Engineer: What surface does the binder cover on our target, a Thermococcus protein containing a type IV Mrr restriction endonuclease domain?

Analyst: Mostly helices and adjoining loops, where aromatic and aliphatic side chains lie among charged ones. Nothing here is measured: every structure and every effect on binding is a computed prediction.

Engineer: The target sequence is: MEVLEIKVKSLLKEAEELCALHGFRAVREFRSKDGSRIDLVILKEDGKVLAVEFENSYKWIKQRILYNAVKAKRAGFNRLVIVYPFNNDPLSRSWVEEYVKDELGVELILVKPDGFLSTLKESLKVKDQ

The starting design, an 83-residue minibinder, is: DEEDEEDEEDIRLLAGLLRLLARAASSKGSPELRRKLRRLRSIFRRYQANRESGGDENDDIAEQLDRMFDQVYDLLARRRRRQ

Predicted complex (target, then binder):
Amino acid sequence: MEVLEIKVKSLLKEAEELCALHGFRAVREFRSKDGSRIDLVILKEDGKVLAVEFENSYKWIKQRILYNAVKAKRAGFNRLVIVYPFNNDPLSRSWVEEYVKDELGVELILVKPDGFLSTLKESLKVKDQ
Amino acid sequence: DEEDEEDEEDIRLLAGLLRLLARAASSKGSPELRRKLRRLRSIFRRYQANRESGGDENDDIAEQLDRMFDQVYDLLARRRRRQ
Repeated sequence: MEVLEIKVKSLLKEAEELCALHGFRAVREFRSKDGSRIDLVILKEDGKVLAVEFENSYKWIKQRILYNAVKAKRAGFNRLVIVYPFNNDPLSRSWVEEYVKDELGVELILVKPDGFLSTLKESLKVKDQ
Repeated sequence: DEEDEEDEEDIRLLAGLLRLLARAASSKGSPELRRKLRRLRSIFRRYQANRESGGDENDDIAEQLDRMFDQVYDLLARRRRRQ
């Protein structure tokens, strides 16, 4: 059985290093006031910049993405990155992306693990130093 | 063991999503959306019961559940276009 899994610890370490270098704070396992948990959030001073969720499984992926977007919005984030390793399109034949953008006001960004760091750099608007 | 833990996490995720959608429907939902959410919840209870019993209908019920989620999502998206 081939297992395409996200190396979450490695990606989290890369995210933390990028954030520290550029004046952002990365917080793992962020607990919102409503008791929900987000895998990773990125903050600048008291501003909420970006939420990130790692999804290793295609099972219920549309529902997971919608739920993650609601969690992010309730926590005060307007941008959400979903990192997924599998080849299937997470939003195939789904209106979840339109709903998340139009009703929740959350920008949804879906990336493979090897595109995560470049996506963070773009999302945080950091340049090579 | 690991599959059992993933199943429990899936159940909690789906239940949480249903609660959030029900809250959204009570404040901004149409009668059609409320009917679909009630039907969705009914299918979810069957799904949950089937998994607890190890029933052989599990894939059928999961597909019904996924289709009903899509119908709710479609209805929510279309409602925005008409407003």

In the binder's first helix, Leu20 rests against the target's Tyr67 and Val70. How does a variant with histidine in place of Leu20 fare?

Analyst: Better in the prediction, so it becomes the running best. Histidine gives up Tyr67, keeps Val70 and hydrogen-bonds to the target's Tyr99. A small ring that both packs and bonds probably suits this spot.

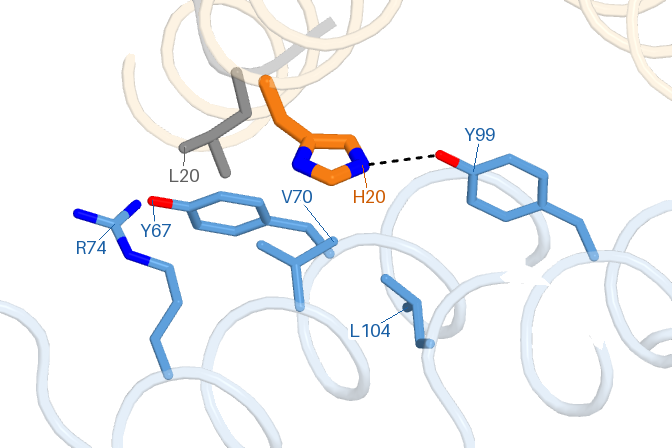
Histidine (orange) in place of Leu20 (gray), with the target's Tyr67, Val70 and Tyr99 in blue. Here and below, any dashes link polar atoms that lie close in one sampled model; the description keeps to bonds found in a majority of the models.

Engineer: The binder's Ala77, in the third helix, has no steady target contact in this design. Would histidine in place of Ala77 make binding worse or better?

Analyst: Neither, as modelled, so alanine stays. Histidine touches and hydrogen-bonds to the target's Glu98, but that bond may only replace bonds to water.

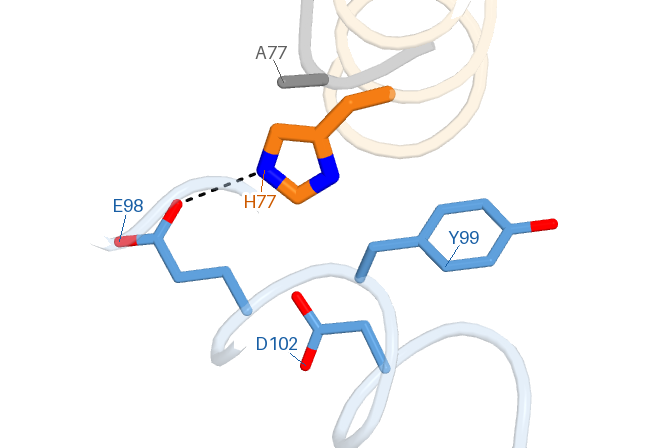
Histidine in place of Ala77, near the target's Glu98, Tyr99 and Asp102.

Engineer: On that helix, Asp66 makes a salt bridge with the target's Lys62 and a hydrogen bond to its Gln63. Could glutamate in place of Asp66 weaken the interaction?

Analyst: Unlikely; predicted binding stays similar, and aspartate remains. Glutamate loses both links and only grazes the target's Trp60, so those links may contribute little.

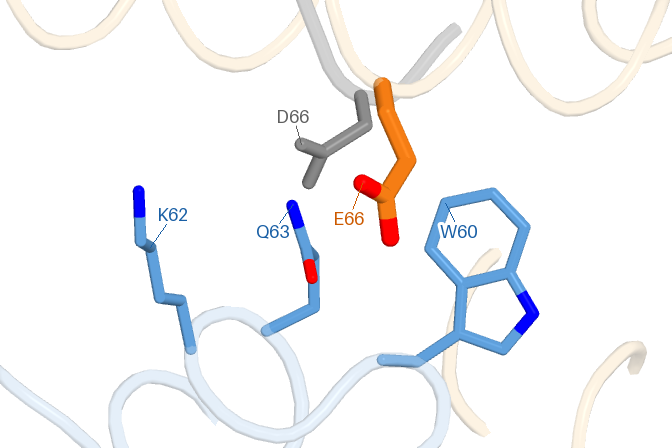
Glutamate in place of Asp66, near the target's Trp60, Lys62 and Gln63.

Engineer: Tyr47, in the binder's second helix, lies against the target's Trp60. Is my colleague right that arginine in place of Tyr47 binds more poorly?

Analyst: Yes, the prediction is far worse, and tyrosine stays. No reliable bound arrangement emerges, so contacts cannot explain it. Losing an aromatic partner for Trp60 and adding positive charge near the target's Lys59 could both hurt.

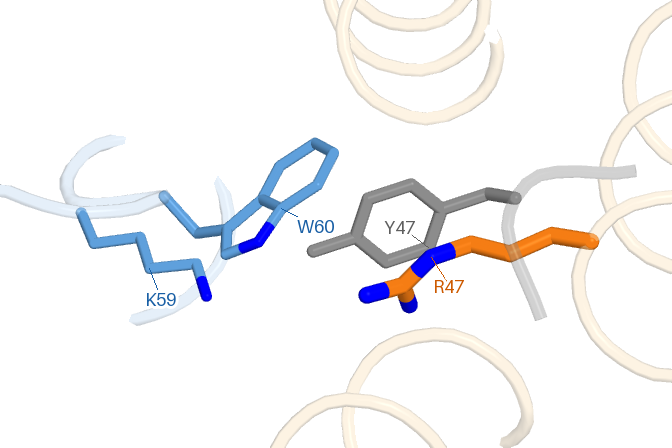
Arginine in place of Tyr47, near the target's Lys59 and Trp60.

Engineer: The binder's Leu13, in the first helix, meets the target's Gln63, Arg64 and Tyr67. Does methionine in place of Leu13 hold the target more firmly?

Analyst: Yes, more firmly in the model, and it joins the running best. Methionine keeps those partners and reaches the target's Trp60, probably because its unbranched chain is longer and more flexible. The binder's Ala77 also settles against the target's Trp95.

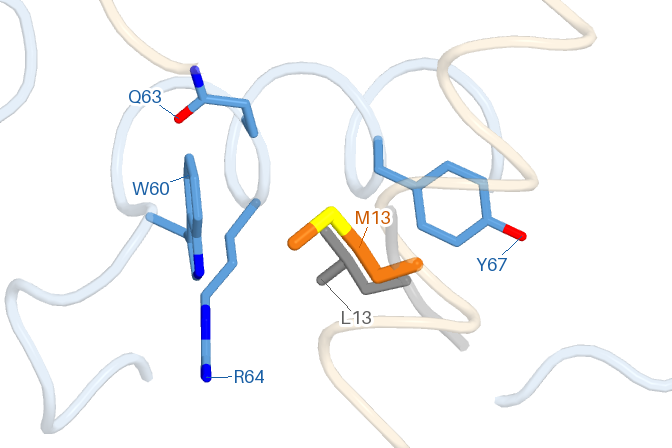
Methionine in place of Leu13, near the target's Trp60, Gln63, Arg64 and Tyr67.

Engineer: Returning to the binder's Tyr47, which rests on the target's Trp60, how does isoleucine in place of Tyr47 compare with the running best?

Analyst: It is predicted to fare worse and is dropped. Isoleucine makes no lasting target contact, and contacts along the binder's third helix shift. Hydrophobicity without reach seems insufficient.

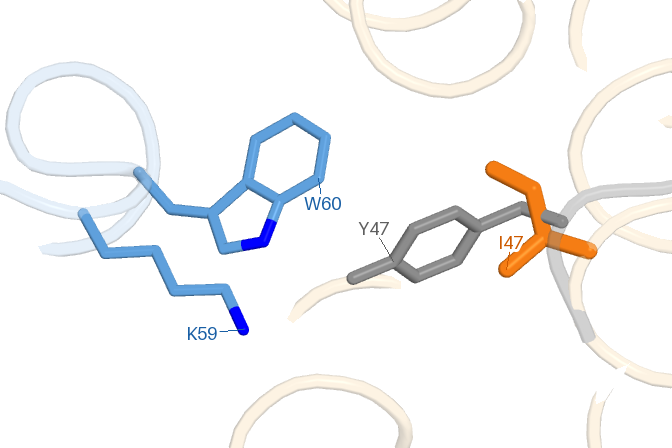
Isoleucine in place of Tyr47, near the target's Lys59 and Trp60.

Engineer: Would valine in place of Tyr47, at that same contact, be worse or better?

Analyst: Worse, by prediction, so tyrosine stays. Valine also falls short of Trp60, while the binder's Met13 loses that residue and its Asp10 loses a salt bridge to the target's Lys59. Tyrosine's long aromatic side chain may steady this whole corner.

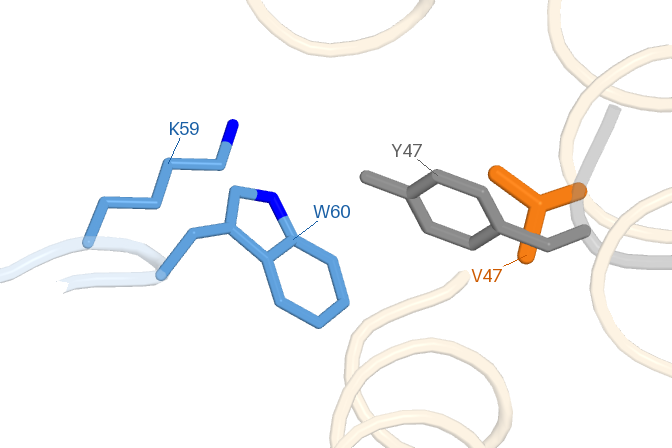
Valine in place of Tyr47, near the target's Lys59 and Trp60.

Engineer: Asp74, on the binder's third helix, touches and hydrogen-bonds to the target's Trp95. Could tryptophan in place of Asp74 weaken the interaction?

Analyst: Unlikely; it is expected to strengthen it, and is carried forward. The new ring lies against Trp95 without the hydrogen bond, probably burying more nonpolar surface. The binder's Asp70 trades its salt bridge with the target's Lys62 for contact with Ser94 and a bond to Trp95's backbone, and the binder's Leu21 reaches the target's Tyr99.

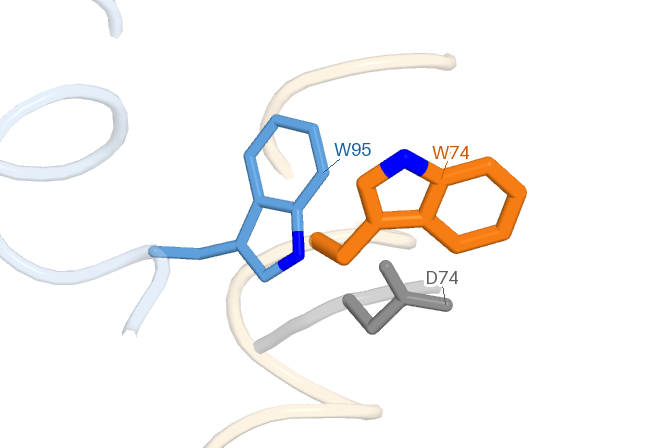
Tryptophan in place of Asp74, near the target's Trp95.

Engineer: Next door, the binder's Tyr73 contacts the target's Leu66, Trp95 and Val96. Does phenylalanine in place of Tyr73 bind more poorly, as my colleague suspects?

Analyst: No, computed binding is comparable, and tyrosine is retained. Phenylalanine keeps Leu66 and Trp95 and exchanges Val96 for Tyr99, suggesting that the hydroxyl is dispensable.

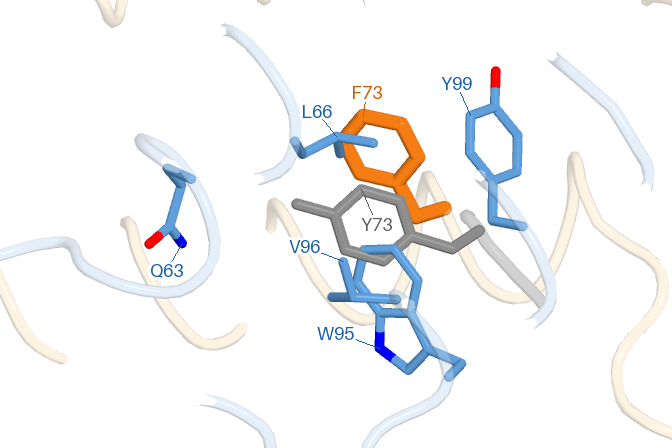
Phenylalanine in place of Tyr73, near the target's Leu66, Trp95, Val96 and Tyr99.

Engineer: Leu17, in the binder's first helix, sits against the target's Gln63, Leu66 and Tyr67. Does phenylalanine in place of Leu17 give a firmer hold?

Analyst: No, a far weaker one in the prediction, so leucine stays. The ring loses Gln63, and the binder's His20 and Leu21 lose their packing against the target's Tyr99. It may be too bulky here, unseating its neighbours.

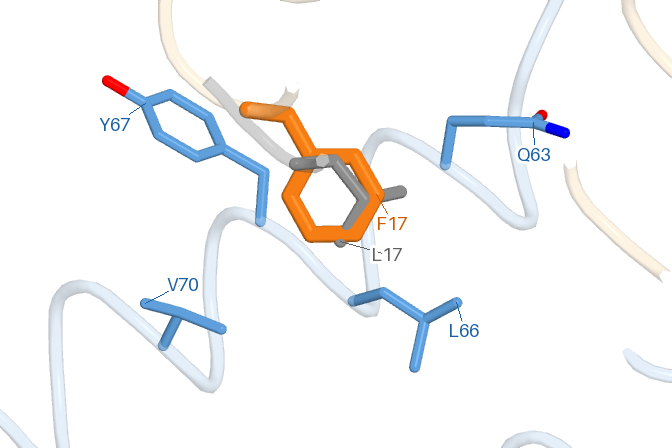
Phenylalanine in place of Leu17, near the target's Gln63, Leu66 and Tyr67.

Engineer: Further along, the binder's Ala24 just brushes the target's Tyr99. How does arginine in place of Ala24 fare?

Analyst: About equally, as modelled, and it is not adopted. Arginine forms a salt bridge with the target's Glu103 and bonds to its backbone, but the binder's Arg80 loses its own bridge to Glu103. The exchange may cancel out.

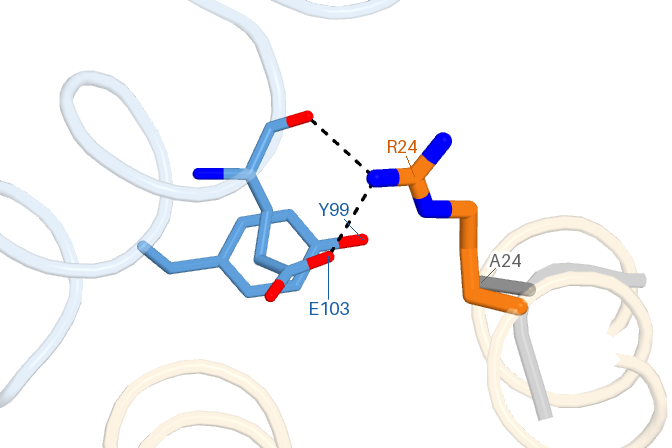
Arginine in place of Ala24, near the target's Tyr99 and Glu103.

Engineer: Leu76, on the binder's third helix, leans on the target's Tyr99. Would phenylalanine in place of Leu76 be worse or better?

Analyst: Better, by prediction, and it enters the running best. The ring keeps Tyr99 and extends to the target's Glu103. Broader packing seems to outweigh losing the binder's Arg80 salt bridge to Glu103 and its Tyr47 hydrogen bond to Trp60.

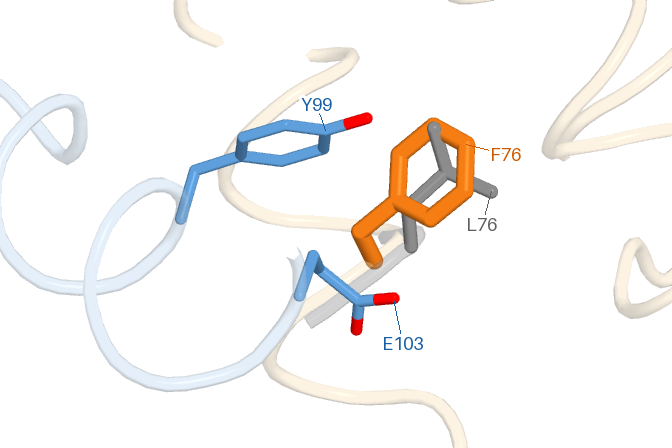
Phenylalanine in place of Leu76, near the target's Tyr99 and Glu103.

Engineer: The binder's Ala77 now touches the target's Trp95. Could leucine in place of Ala77 weaken the interaction?

Analyst: Unlikely; modelled binding stays similar, so alanine remains. Leucine adds the target's Glu98, Tyr99 and Asp102. As with histidine, extra contact brings no clear gain, perhaps because this edge is exposed.

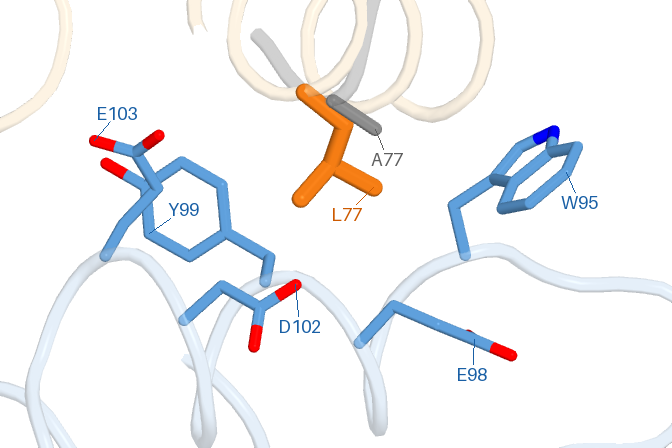
Leucine in place of Ala77, near the target's Trp95, Glu98, Tyr99 and Asp102.

Engineer: The binder's His20 nestles against the target's Val70 and Tyr99, hydrogen-bonding to the latter. My colleague thinks phenylalanine in place of His20 binds more poorly. Is that so?

Analyst: The prediction agrees, and histidine stays. Phenylalanine keeps both partners and adds the target's Leu104, but cannot make the hydrogen bond. That loss, or its greater size, may be responsible.

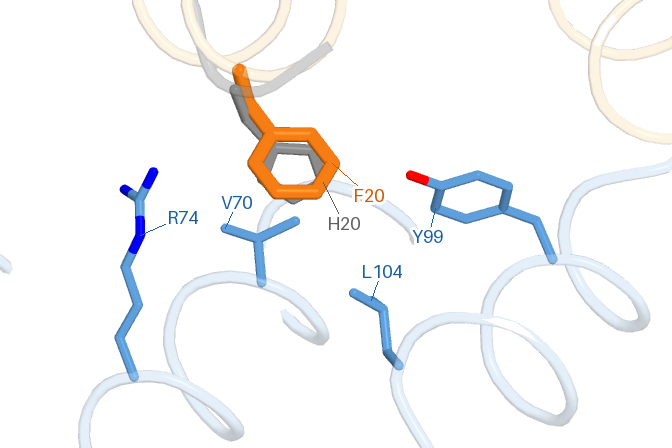
Phenylalanine in place of His20, near the target's Val70, Tyr99 and Leu104.

Engineer: With Phe76 now in the binder, Ala24 still only skims the target's Tyr99. Does arginine in place of Ala24 bind more firmly in this setting?

Analyst: No, just as firmly in the model, so alanine stays. Arginine again pairs with the target's Glu103, this time displacing no other bridge. The charge pair itself therefore seems worth little, perhaps because water competes.

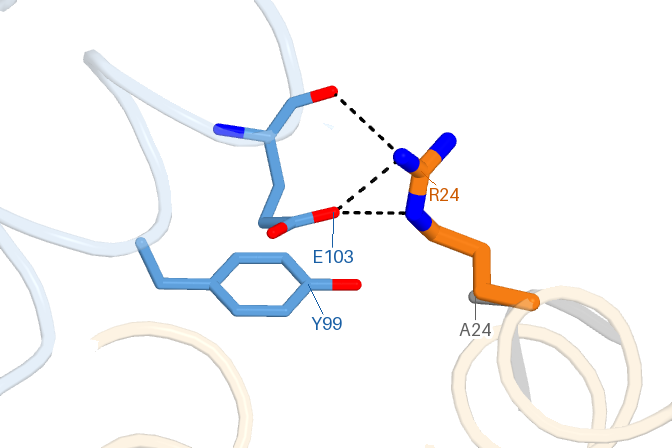
Arginine in place of Ala24 in the Phe76 design, near the target's Tyr99 and Glu103.

Engineer: Phe69, on the binder's third helix, covers the target's Gln63. How does methionine in place of Phe69 fare?

Analyst: About equally in the prediction, and phenylalanine is kept. Methionine covers Gln63 too, so a ring appears unnecessary here.

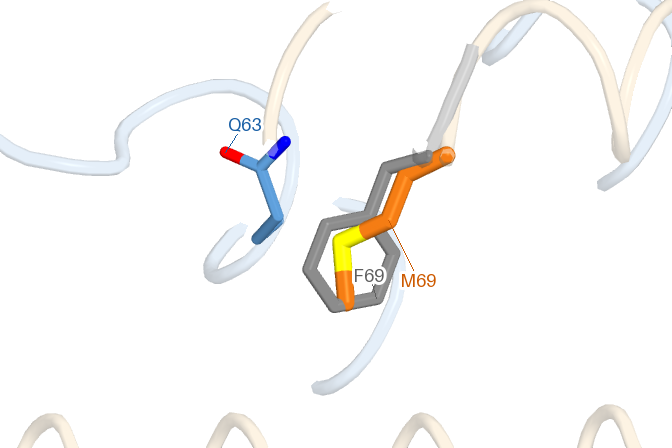
Methionine in place of Phe69, near the target's Gln63.

Engineer: Earlier in that helix, Ala62 touches the target's Trp60. Would phenylalanine in place of Ala62 be worse or better?

Analyst: Neither, as computed, so alanine remains. The ring also meets Trp60, and salt bridges appear elsewhere without clear benefit. Trp60 may already be adequately covered.

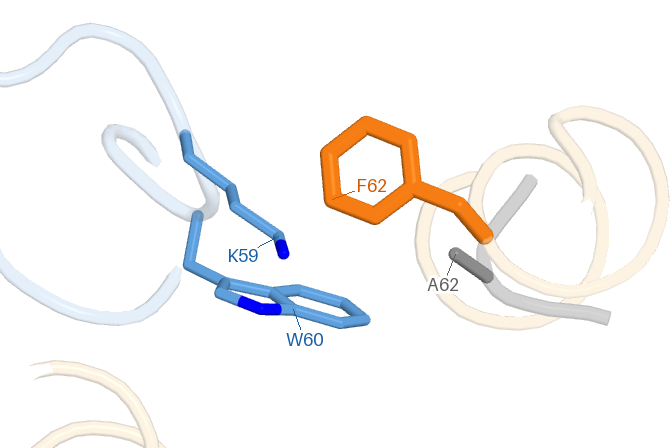
Phenylalanine in place of Ala62, near the target's Lys59 and Trp60.

Engineer: Could tryptophan in place of His20, the binder residue that touches the target's Val70 and bonds to its Tyr99, weaken the interaction?

Analyst: Yes, it is predicted to weaken it greatly, so histidine stays. Tryptophan keeps Val70 and the hydrogen bond and reaches the target's Leu104, but both it and the binder's Leu21 lose their packing on Tyr99. Together with leucine and phenylalanine, this suggests the site needs compactness as well as a hydrogen bond.

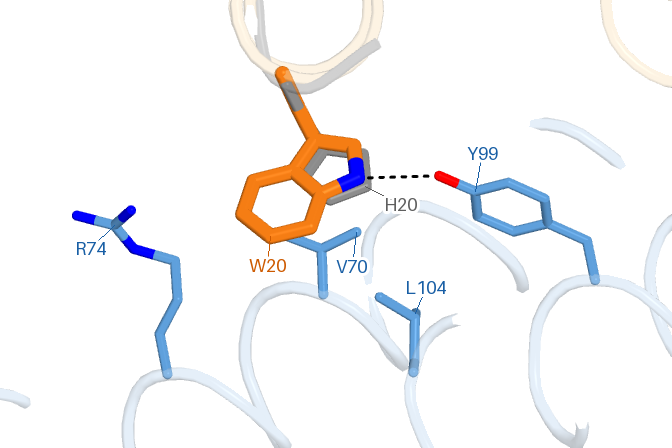
Tryptophan in place of His20, near the target's Val70, Tyr99 and Leu104.

Engineer: Leu65, on the binder's third helix, adjoins the target's Trp60. Does tryptophan in place of Leu65 bind more poorly, as my colleague believes?

Analyst: Yes, according to the prediction, and leucine stays. Tryptophan adds the target's Gln63, but the binder's Tyr73 loses the target's Leu66, and its Asp70 loses Ser94 and the bond to Trp95's backbone. The bulk probably shifts the helix.

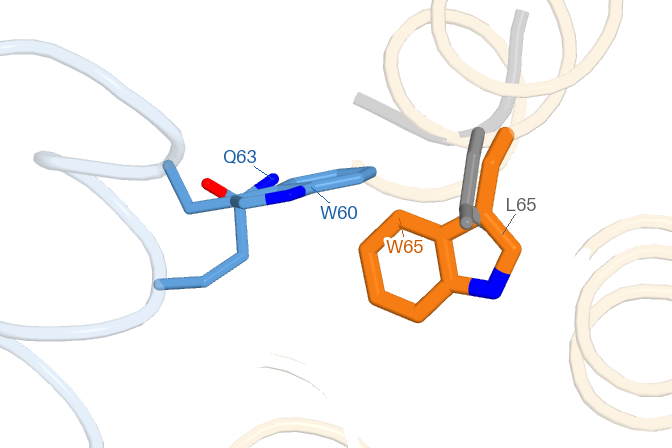
Tryptophan in place of Leu65, near the target's Trp60 and Gln63.

Engineer: Which design is best overall?

Analyst: The one carrying Met13, His20, Trp74 and Phe76. It is predicted to bind far better than the start, with a confidently modelled interface. Its sequence is: DEEDEEDEEDIRMLAGLLRHLARAASSKGSPELRRKLRRLRSIFRRYQANRESGGDENDDIAEQLDRMFDQVYWLFARRRRRQ

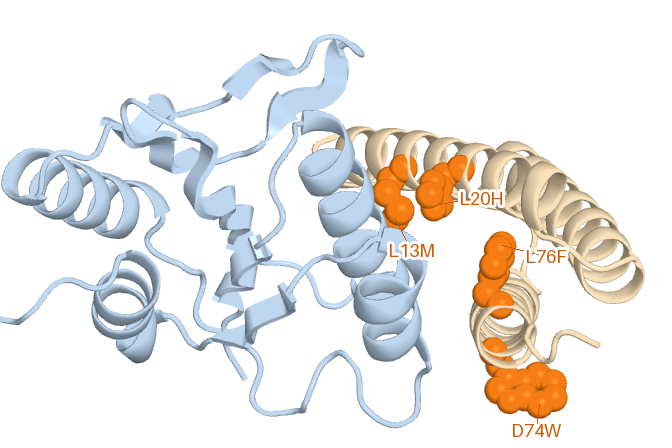
The final complex, with the target pale blue, the binder pale orange and side chains that differ from the start as orange spheres.

Engineer: What does this target want from a binder?

Analyst: The predictions favor well-fitted packing around the target's Trp60, Trp95 and Tyr99. Around Trp60, they prefer the binder's aromatic Tyr47, flexible Met13 and moderately sized Leu65. Against the target's Gln63, Leu66 and Tyr67, they favor leucine at binder position 17. At binder position 20, a compact ring that hydrogen-bonds to Tyr99 does best. Larger aromatics pay off at binder positions 74 and 76, facing Trp95 and Tyr99, while either tyrosine or phenylalanine serves at 73.

They argue against bulkier rings at binder positions 17, 20 and 65, and against arginine or short branched side chains at 47. Added salt bridges or contacts from positions 24, 62 and 77 bring little predicted gain, so a new contact is not enough reason to keep a substitution.